The target was a bacterial GH16 domain-containing protein.

Target sequence: MSDETVSGQAMPIGDLPGWHQVFAEDFNIDVPIGQFPGSVYGHKFTVYPDGTPDTAGQAGKSSRYYPSKVVSVKNSLLSLYLHEENGIRMAAAILPVLPGNHLFGKYTIRFKSDPVPGFKTAWLLWPNSENWPHDGEVDFPEGDLTSTIGGFVHHQNGRAANDQAAFSTIATYPSWHTVSTEWYPNQIHFILDGQTIGISTSRIPNTPMHWVIQTESSLPGPACDVPTGTGYLSIDWVVAYTLVH

Starting nanobody sequence: EVQLLESGGGEVQPGGSLRLSCAASGFTLSNANMSWYRQAPGKQREWVSTITFFGLISYAESVKGRFTISRDNAKNTLYLQMSSLRAEDTAVYYCAASPGYPGVQRRLGGGGGMYWGQGTLVTVKP

Modelled complex:
């Protein structure tokens, strides 16, 4: 990692108090569109494959995850080219492949995005059991790229999609941000630019999860029903930790 | 009609091996998240392993290193290779499928469900 980062904040290296670092990626080797994760990043990342319907696509919209048309690494940034081809909105979901079962941890990304109409983040922890909503879900950052950043905790023993705690910020996507989710046995903290913006203490997910950097098209409704924008979401670095304590 | 049919259960000595199969019909197996669960007598059903539609594999801590999940997309069949079996592995083993995409219905207020097989009994002798 270089002290001269494009985002103005260097990737943290090593443990923090209470946290053991188990993953770090600063994206210092370029790969062109069509070659991510490929041989360079393939043992650290996987992706939802080309043509997978995203959330709106599963509801009948013309939108898909398409990493081969979206994802590249250039100038020390993981870059997502959010755009439309042949009437299909294209984004990508990228998964850091973490060692071991991840049950409680800290998940930190340095990123920004153009305010691209028709697209959103829904970066999340998803239960390895696939037993949703019962085993919950943790979402941060989540929001339409033309709006503000929020977060959600879908509860353990969840009964429905809306059985969740919700947290709002006034922060927007076109500025560099550092976002962290801290997942403890009894609480979840959402941290934006060093400030805790939400703490959830109710029915905290307690089964192993995997981390999905899920960038996708906006959900059906006003944010979806706009002309598709074109632009970039950029990630400077990704780190993850296991809970020591 | 979605159907999951498990086979390959039986009795085995401690330290032995078994291979479970789950034949799927009514859907393309590679488009689903496929899981194994098990239920010991008097216990709640517990998660054993998942292979997601995009190929991520995970295991419960109690079986990691001893069990291997795999699938054969051409045969539309899920497998669980079990080795180094222990008495506590005795259970009815269930194949389960969930929608092979992060859930439209889940986020839009619909319920996503698991489809279950009828199970196959594995008995590891004491």
């Amino acid at each position: 990692m270089s002290d001269e980062t494009v985002s103005g904040q260097a990737m943290p290296i090593g443990d923090l108090p209470g946290w053991h670092q188990v993953f770090a990626e600063d994206f210092n080797i370029d790969v062109p569109i069509g070659q991510f994760p490929g041989s360079v990043y393939g043992h650290k990342f996987t992706v939802y494959p080309d043509g997978t319907p995203d959330t709106a696509g599963q509801a009948g919209k013309s939108s898909r995850y398409y990493p081969s048309k979206v994802v590249s690494v250039k100038n020390s940034l993981l870059s997502l080219y959010l755009h439309e081809e042949n009437g299909i909105r294209m984004a990508a979901a990228i998964l850091p492949v973490l060692p071991g079962n991840h049950l409680f941890g800290k998940y930190t990304i340095r990123f920004k995005s153009d305010p691209v109409p028709g697209f959103k983040t829904a970066w999340l922890l998803w239960p390895n059991s696939e037993n949703w909503p019962h085993d919950g879900e943790v979402d941060f950052p989540e929001g339409d790229l033309t709006s503000t950043i929020g977060g959600f905790v879908h509860h353990q023993n969840g009964r429905a999609a809306n059985d969740q705690a919700a947290f709002s910020t006034i922060a927007t996507y076109p500025s560099w941000h550092t976002v962290s989710t801290e997942w403890y046995p009894n609480q979840i903290h959402f941290i934006l630019d060093g400030q805790t913006i939400g703490i959830s203490t109710s029915r905290i997910p307690n089964t192993p999860m995997h981390w999905v950097i899920q960038t996708e098209s906006s959900l059906p409704g006003p944010a979806c029903d706009v002309p598709t924008g074109t632009g970039y979401l950029s990630i400077d670095w990704v780190v993850a930790y296991t809970l020591v304590h | 009609e979605v159907q999951l049919l498990e086979s390959g259960g039986g009795e085995v000595q401690p330290g032995g091996s078994l291979r479970l199969s789950c034949a799927a019909s009514g859907f393309t197996l590679s488009n689903a998240n496929m899981s194994w669960y098990r239920q010991a007598p008097g216990k709640q059903r517990e998660w054993v392993s998942t292979i997601t539609f995009f190929g991520l594999i995970s295991y419960a801590e109690s079986v990691k290193g001893r069990f291997t999940i795999s699938r054969d997309n051409a045969k539309n069949t899920l497998y669980l290779q079990m080795s180094s079996l222990r008495a506590e592995d005795t259970a009815v083993y269930y194949c389960a499928a969930s929608p092979g995409y992060p859930g439209v219905q889940r986020r839009l207020g619909g319920g996503g469900g698991m489809y279950w097989g009828q199970g196959t009994l594995v008995t590891v002798k004491p």

All structures and binding outcomes described here were computed predictions, and none was measured.

## Step 1: M114L

The starting nanobody served as the first reference. Its M114, in CDR3, rested against target E130 and was replaced by leucine. Taken on its own, M114L appeared binding-neutral in the prediction and was not kept.

L114 touched target E130 and N131. Elsewhere, binder G113 gained a backbone hydrogen bond with target W132, while binder Y101 lost contact with target Q58. Leucine probably offered comparable nonpolar bulk.

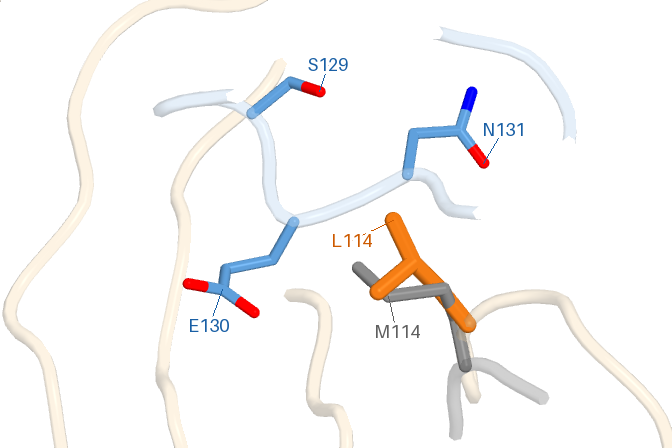
M114L, with the old side chain in gray, the new one in orange, and target S129, E130 and N131 in blue. These views use one predicted model apiece and draw its polar contacts as dashes; some don't hold up in repeat predictions, and the text doesn't count them.

## Step 2: M114S

The same methionine beside target E130 was changed to a small, polar serine. The computed reading of M114S was a probable loss in affinity, so methionine stayed.

S114 made no lasting contact with the target, and binder V104 no longer packed against target Q58. Since leucine was tolerated, this position seemed to need enough length to reach the target loop.

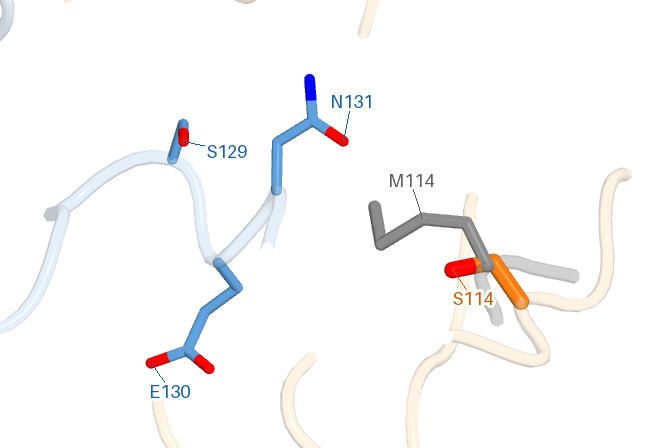
M114S beside target S129, E130 and N131.

## Step 3: R107Y

Tyrosine replaced CDR3 residue R107, which lay against target T55 and formed salt bridges with E137, D139 and E142. R107Y appeared inconsequential for predicted binding, and the reference was unchanged.

Y107 kept the contact with target T55, reached L219 and hydrogen-bonded to E142. Ring packing and a hydroxyl group may have compensated for the salt bridges, whose net value is often reduced by the cost of stripping water from charges.

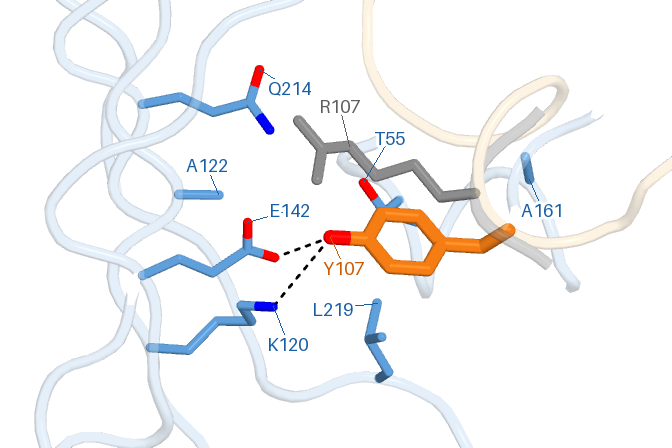
R107Y among target residues including T55, E142 and L219.

## Step 4: Y101N

Binder Y101, in CDR3, leaned on Q58 in a target helix and was replaced by asparagine. The modelled interface after Y101N was plausibly as stable as before, and tyrosine was retained.

The asparagine still touched target Q58, hydrogen-bonded to it through both side chain and backbone, and also bonded to the backbone of target P53. These bonds may have done little more than replace bonds to water.

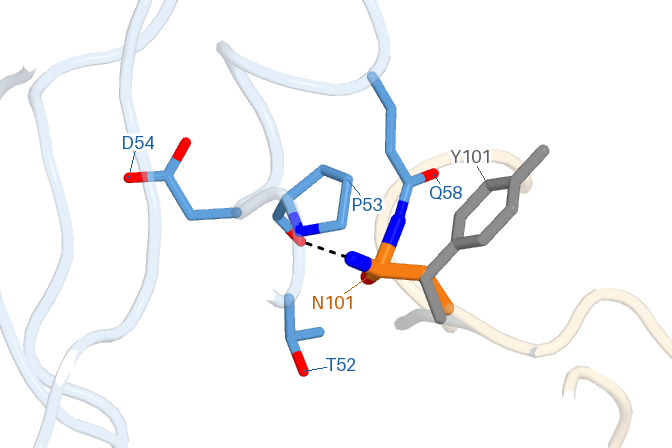
Y101N with target T52, P53, D54 and Q58.

## Step 5: N33R

In CDR1, N33 touched target E130 and formed a hydrogen bond with it. Arginine put a longer, positively charged side chain in its place. Predicted binding after N33R deteriorated sharply, and the replacement was dropped.

The binder could not be placed reliably on the target, so there were no new contacts to interpret. Arginine may have been too large for the site, despite the opposite charge nearby.

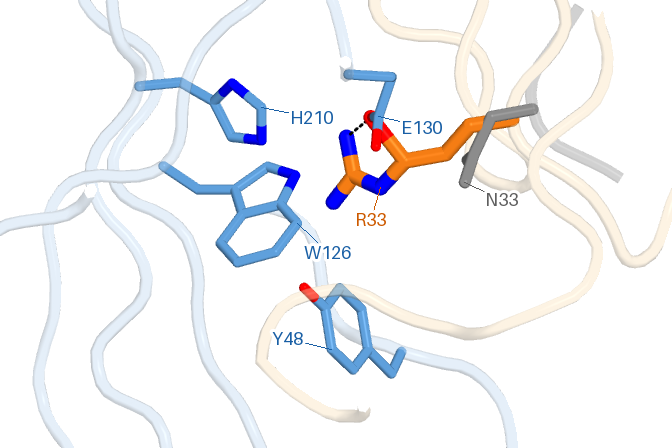
N33R with target Y48, W126, E130 and H210.

## Step 6: F53T

The ring of CDR2 residue F53 lay against target Y48 and T52, and was exchanged for threonine. For this binder, T at position 53 was predicted to hinder binding severely, so the reference stood.

T53 found no stable partner and the binder shifted on the target. Binder E61 lost its hydrogen bond to target N101, and binder Y101 lost contact with target Q58. The broad aromatic ring probably anchored the binder in a way that a short side chain could not.

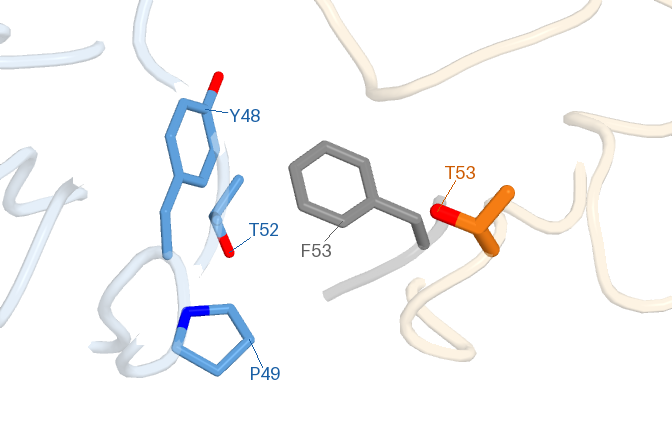
F53T next to target Y48, P49 and T52.

## Step 7: N33Y

Binder N33, the CDR1 hydrogen-bond partner of target E130, was next changed to tyrosine. Taken on its own, N33Y appeared to disfavor predicted binding strongly and was set aside.

Y33 still touched and hydrogen-bonded to target E130. However, the bond from binder E61 to target N101 disappeared, as did the contact of binder Y101 with target Q58. As with arginine, bulk was a likely cause: a large residue can keep its local contacts while disturbing the fit elsewhere.

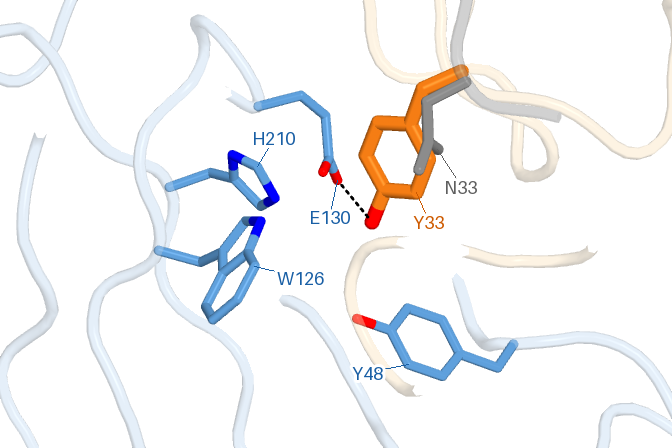
N33Y with target Y48, W126, E130 and H210.

## Step 8: R106K

CDR3 residue R106 packed against target W126 and W132. Lysine kept its charge but removed the flat guanidinium group. The computed reading of R106K was probably no real difference in affinity, and arginine stayed.

K106 had no persistent target contact, and binder R107 lost its salt bridge to target E142. Although arginine often pairs well with tryptophan rings, that pairing apparently contributed little here.

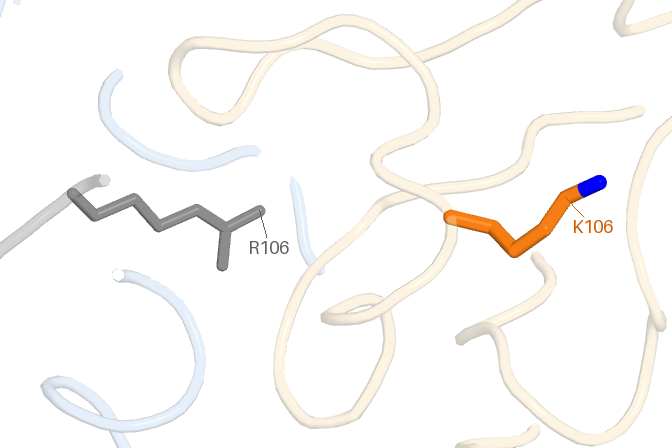
R106K, with the old binder laid onto the new pose and no target residue near enough to be drawn.

## Step 9: G103S

Serine replaced G103 in CDR3, which only grazed target T55, Q58 and W126. G103S appeared inconsequential for modelled binding and was not carried forward.

S103 made only faint contact with target Q58. The loop seemed able to accept a small side chain without gaining anything from it.

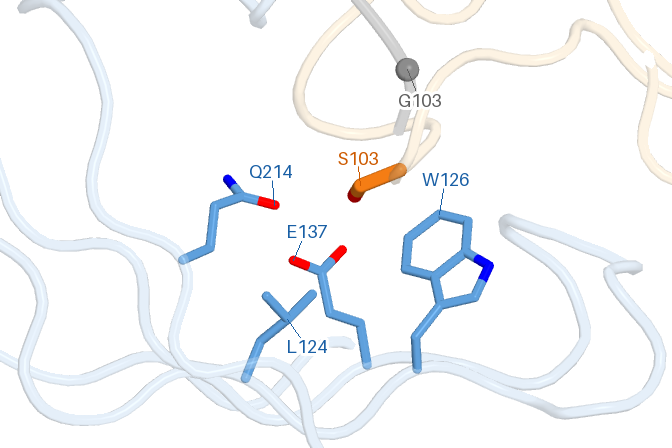
G103S with target L124, W126, E137 and Q214, the old binder superimposed on the new pose.

## Step 10: N33S

Binder N33, which touched and hydrogen-bonded to target E130, was shortened to serine. The predicted interface after N33S was plausibly more stable, and this variant became the reference.

S33 stayed against target E130 without the hydrogen bond. Together with the arginine and tyrosine results, this suggested that fitting a confined space mattered more at this CDR1 position than bonding to the glutamate.

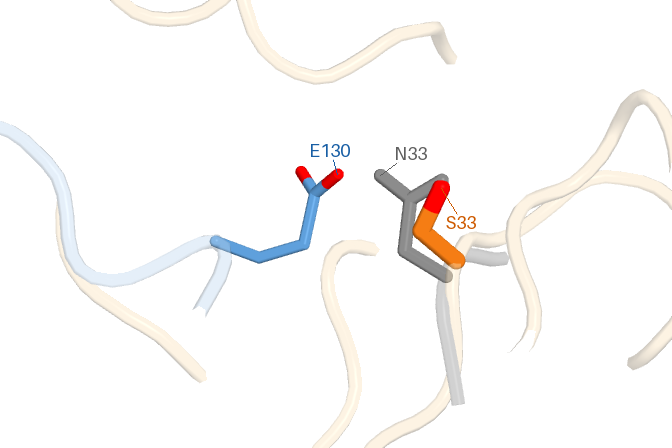
N33S beside target E130.

## Step 11: F54M

In the reference, now carrying S33, CDR2 residue F54 contacted target T46, Y48 and L95. It was changed to methionine. Computed binding after F54M deteriorated, so phenylalanine was kept.

M54 held on to target Y48 and L95 but lost T46. New contacts from binder V104 to target T55 and from binder L108 to target A59 did not make up the difference. A flexible chain probably covered this patch less fully than a rigid ring.

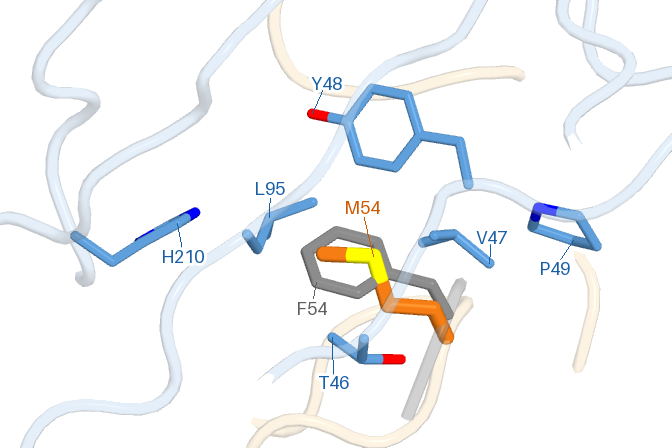
F54M among target residues including T46, Y48 and L95.

## Step 12: F53E

Glutamate replaced CDR2 residue F53, which in this reference lay across target Y48, P49 and T52. For this binder, F53E was predicted to hinder binding greatly and was discarded.

No dependable arrangement of the complex emerged. Glutamate, like threonine, removed the aromatic surface, which was the likely shared cause. Burying a charge against this uncharged patch may have added to the cost.

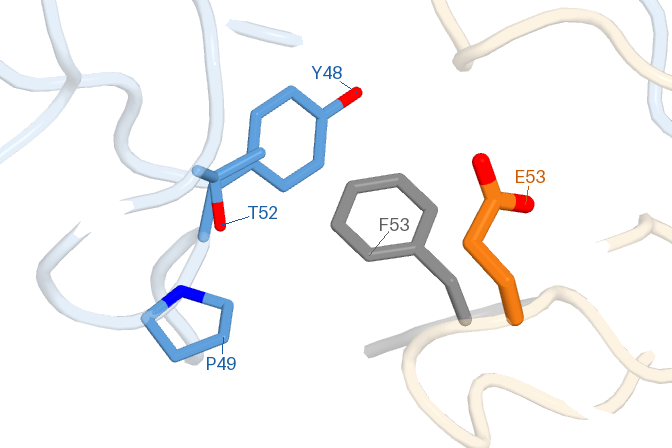
F53E next to target Y48, P49 and T52.

## Step 13: S98K

S98, near the start of CDR3, just brushed target E130 and was replaced by lysine. Taken on its own, S98K appeared neutral for predicted binding, leaving the reference as it was.

K98 packed against target E130 and hydrogen-bonded to the backbone of W132, but no salt bridge appeared. The cost of immobilizing a long side chain may have offset the added contact.

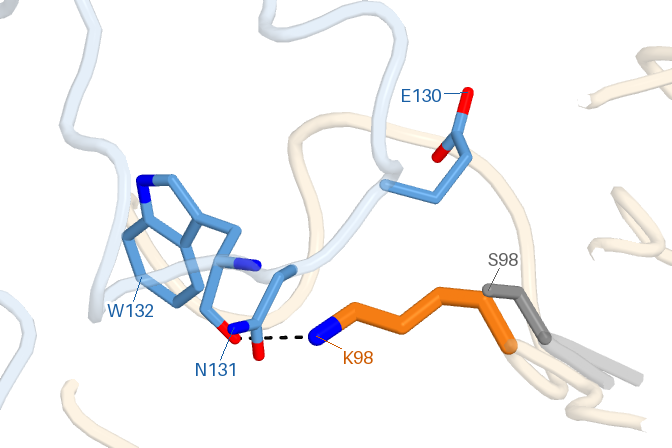
S98K with target E130, N131 and W132.

## Step 14: V104L

CDR3 residue V104, which now sat against target L124 and W126, was lengthened to leucine. The computed reading of V104L was probably no real change in affinity, and valine remained.

L104 instead touched target Q58 and bonded to it through its own backbone. This stretch of CDR3 may have had several similarly favorable ways to lie on the target.

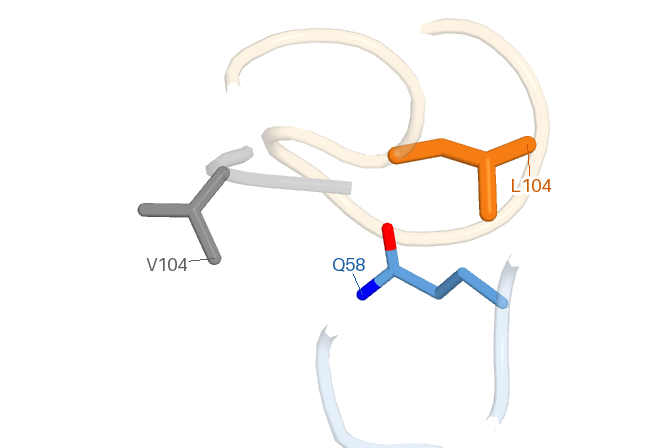
V104L near target Q58, with the old binder overlaid on the new pose.

## Step 15: Y101P

Proline replaced CDR3 residue Y101, which in this reference contacted target P53 and Q58. Y101P appeared beneficial to predicted binding, and the design with N33S+Y101P became the reference.

P101 nestled against target Y48, T52 and Y65 and made a backbone hydrogen bond to Q58. Binder S98 also settled against target E130. Proline packs well on aromatic rings and restricts backbone motion, and either property could have helped. Asparagine had also bonded to Q58 without a gain, though in the earlier reference, so that bond alone was an unlikely explanation.

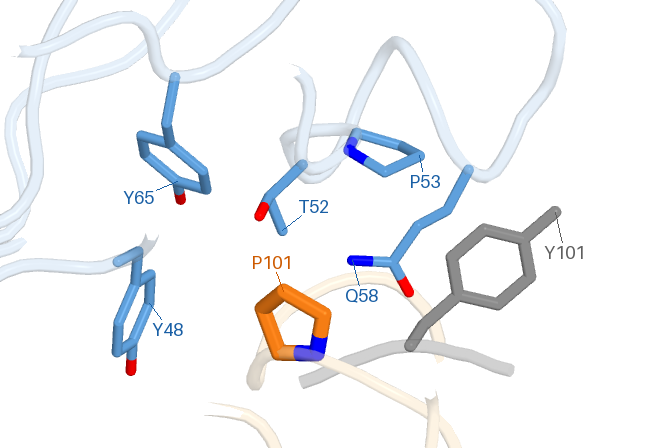
Y101P with target Y48, T52, P53, Q58 and Y65, the old binder laid onto the new pose.

## Step 16: R106M

Binder R106, still lying against target W126 and W132, was changed to uncharged methionine. The modelled interface after R106M was plausibly as stable as before, and the replacement was not adopted.

M106 did not engage the target consistently. Read alongside the lysine result, this suggested that neither the charge nor the tryptophan contacts were essential at this CDR3 position.

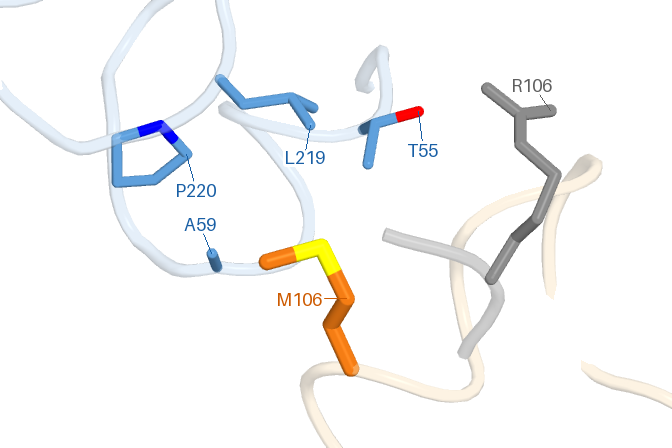
R106M with target T55, A59, L219 and P220, the old binder superimposed on the new pose.

## Step 17: S35R

CDR1 residue S35, in only light contact with target S129 and E130, was replaced by arginine. Predicted binding after S35R deteriorated sharply, and serine was retained.

R35 hydrogen-bonded to the backbones of target S129 and E130 and packed against E130, while binder R106 gained a salt bridge to target D139. However, binder S98 and M114 both lost contact with target E130. The arginine probably crowded its neighbors away from that loop.

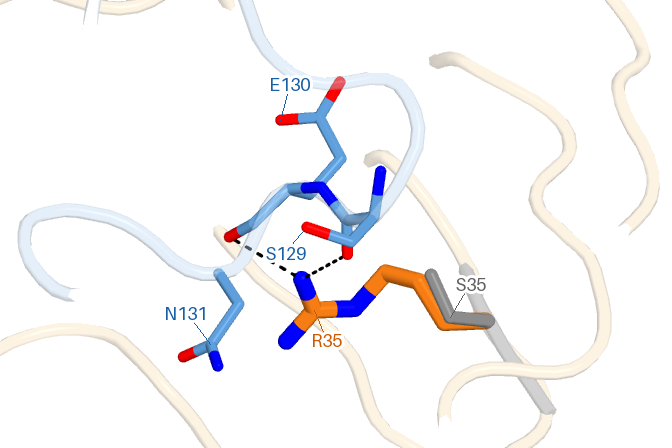
S35R beside target S129, E130 and N131.

## The final design and what the predictions favored

The best design in the series carried N33S+Y101P. It ranked far above the start in predicted binding, and its interface was modelled with confidence.

Final sequence: EVQLLESGGGEVQPGGSLRLSCAASGFTLSNASMSWYRQAPGKQREWVSTITFFGLISYAESVKGRFTISRDNAKNTLYLQMSSLRAEDTAVYYCAASPGPPGVQRRLGGGGGMYWGQGTLVTVKP

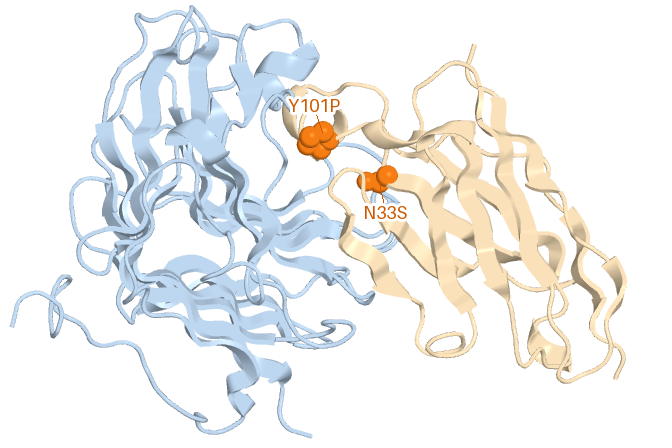
The whole final complex, with the target in pale blue, the binder in pale orange and the side chains of N33S+Y101P as orange spheres.

The predictions favored rings against the target surface around Y48: phenylalanine at binder positions 53 and 54, and proline at 101. Polar or charged replacements at 53 were very costly, and methionine at 54 was also unfavorable.

Near target E130, they favored small serines at binder positions 33 and 35, with a longer nonpolar residue, methionine or leucine, at 114. Binder Y37, W47, T50 and S58 also met the target loop at N128 and S129, and binder Y59 and E61 bonded to target N101, but these positions were never varied. Binder positions 98, 103, 104, 106 and 107 tolerated the replacements tried without a predicted gain.

Overall, the predictions favored keeping the CDR2 aromatics and avoiding bulky side chains at 33 and 35, even those that offered hydrogen bonds or a complementary charge.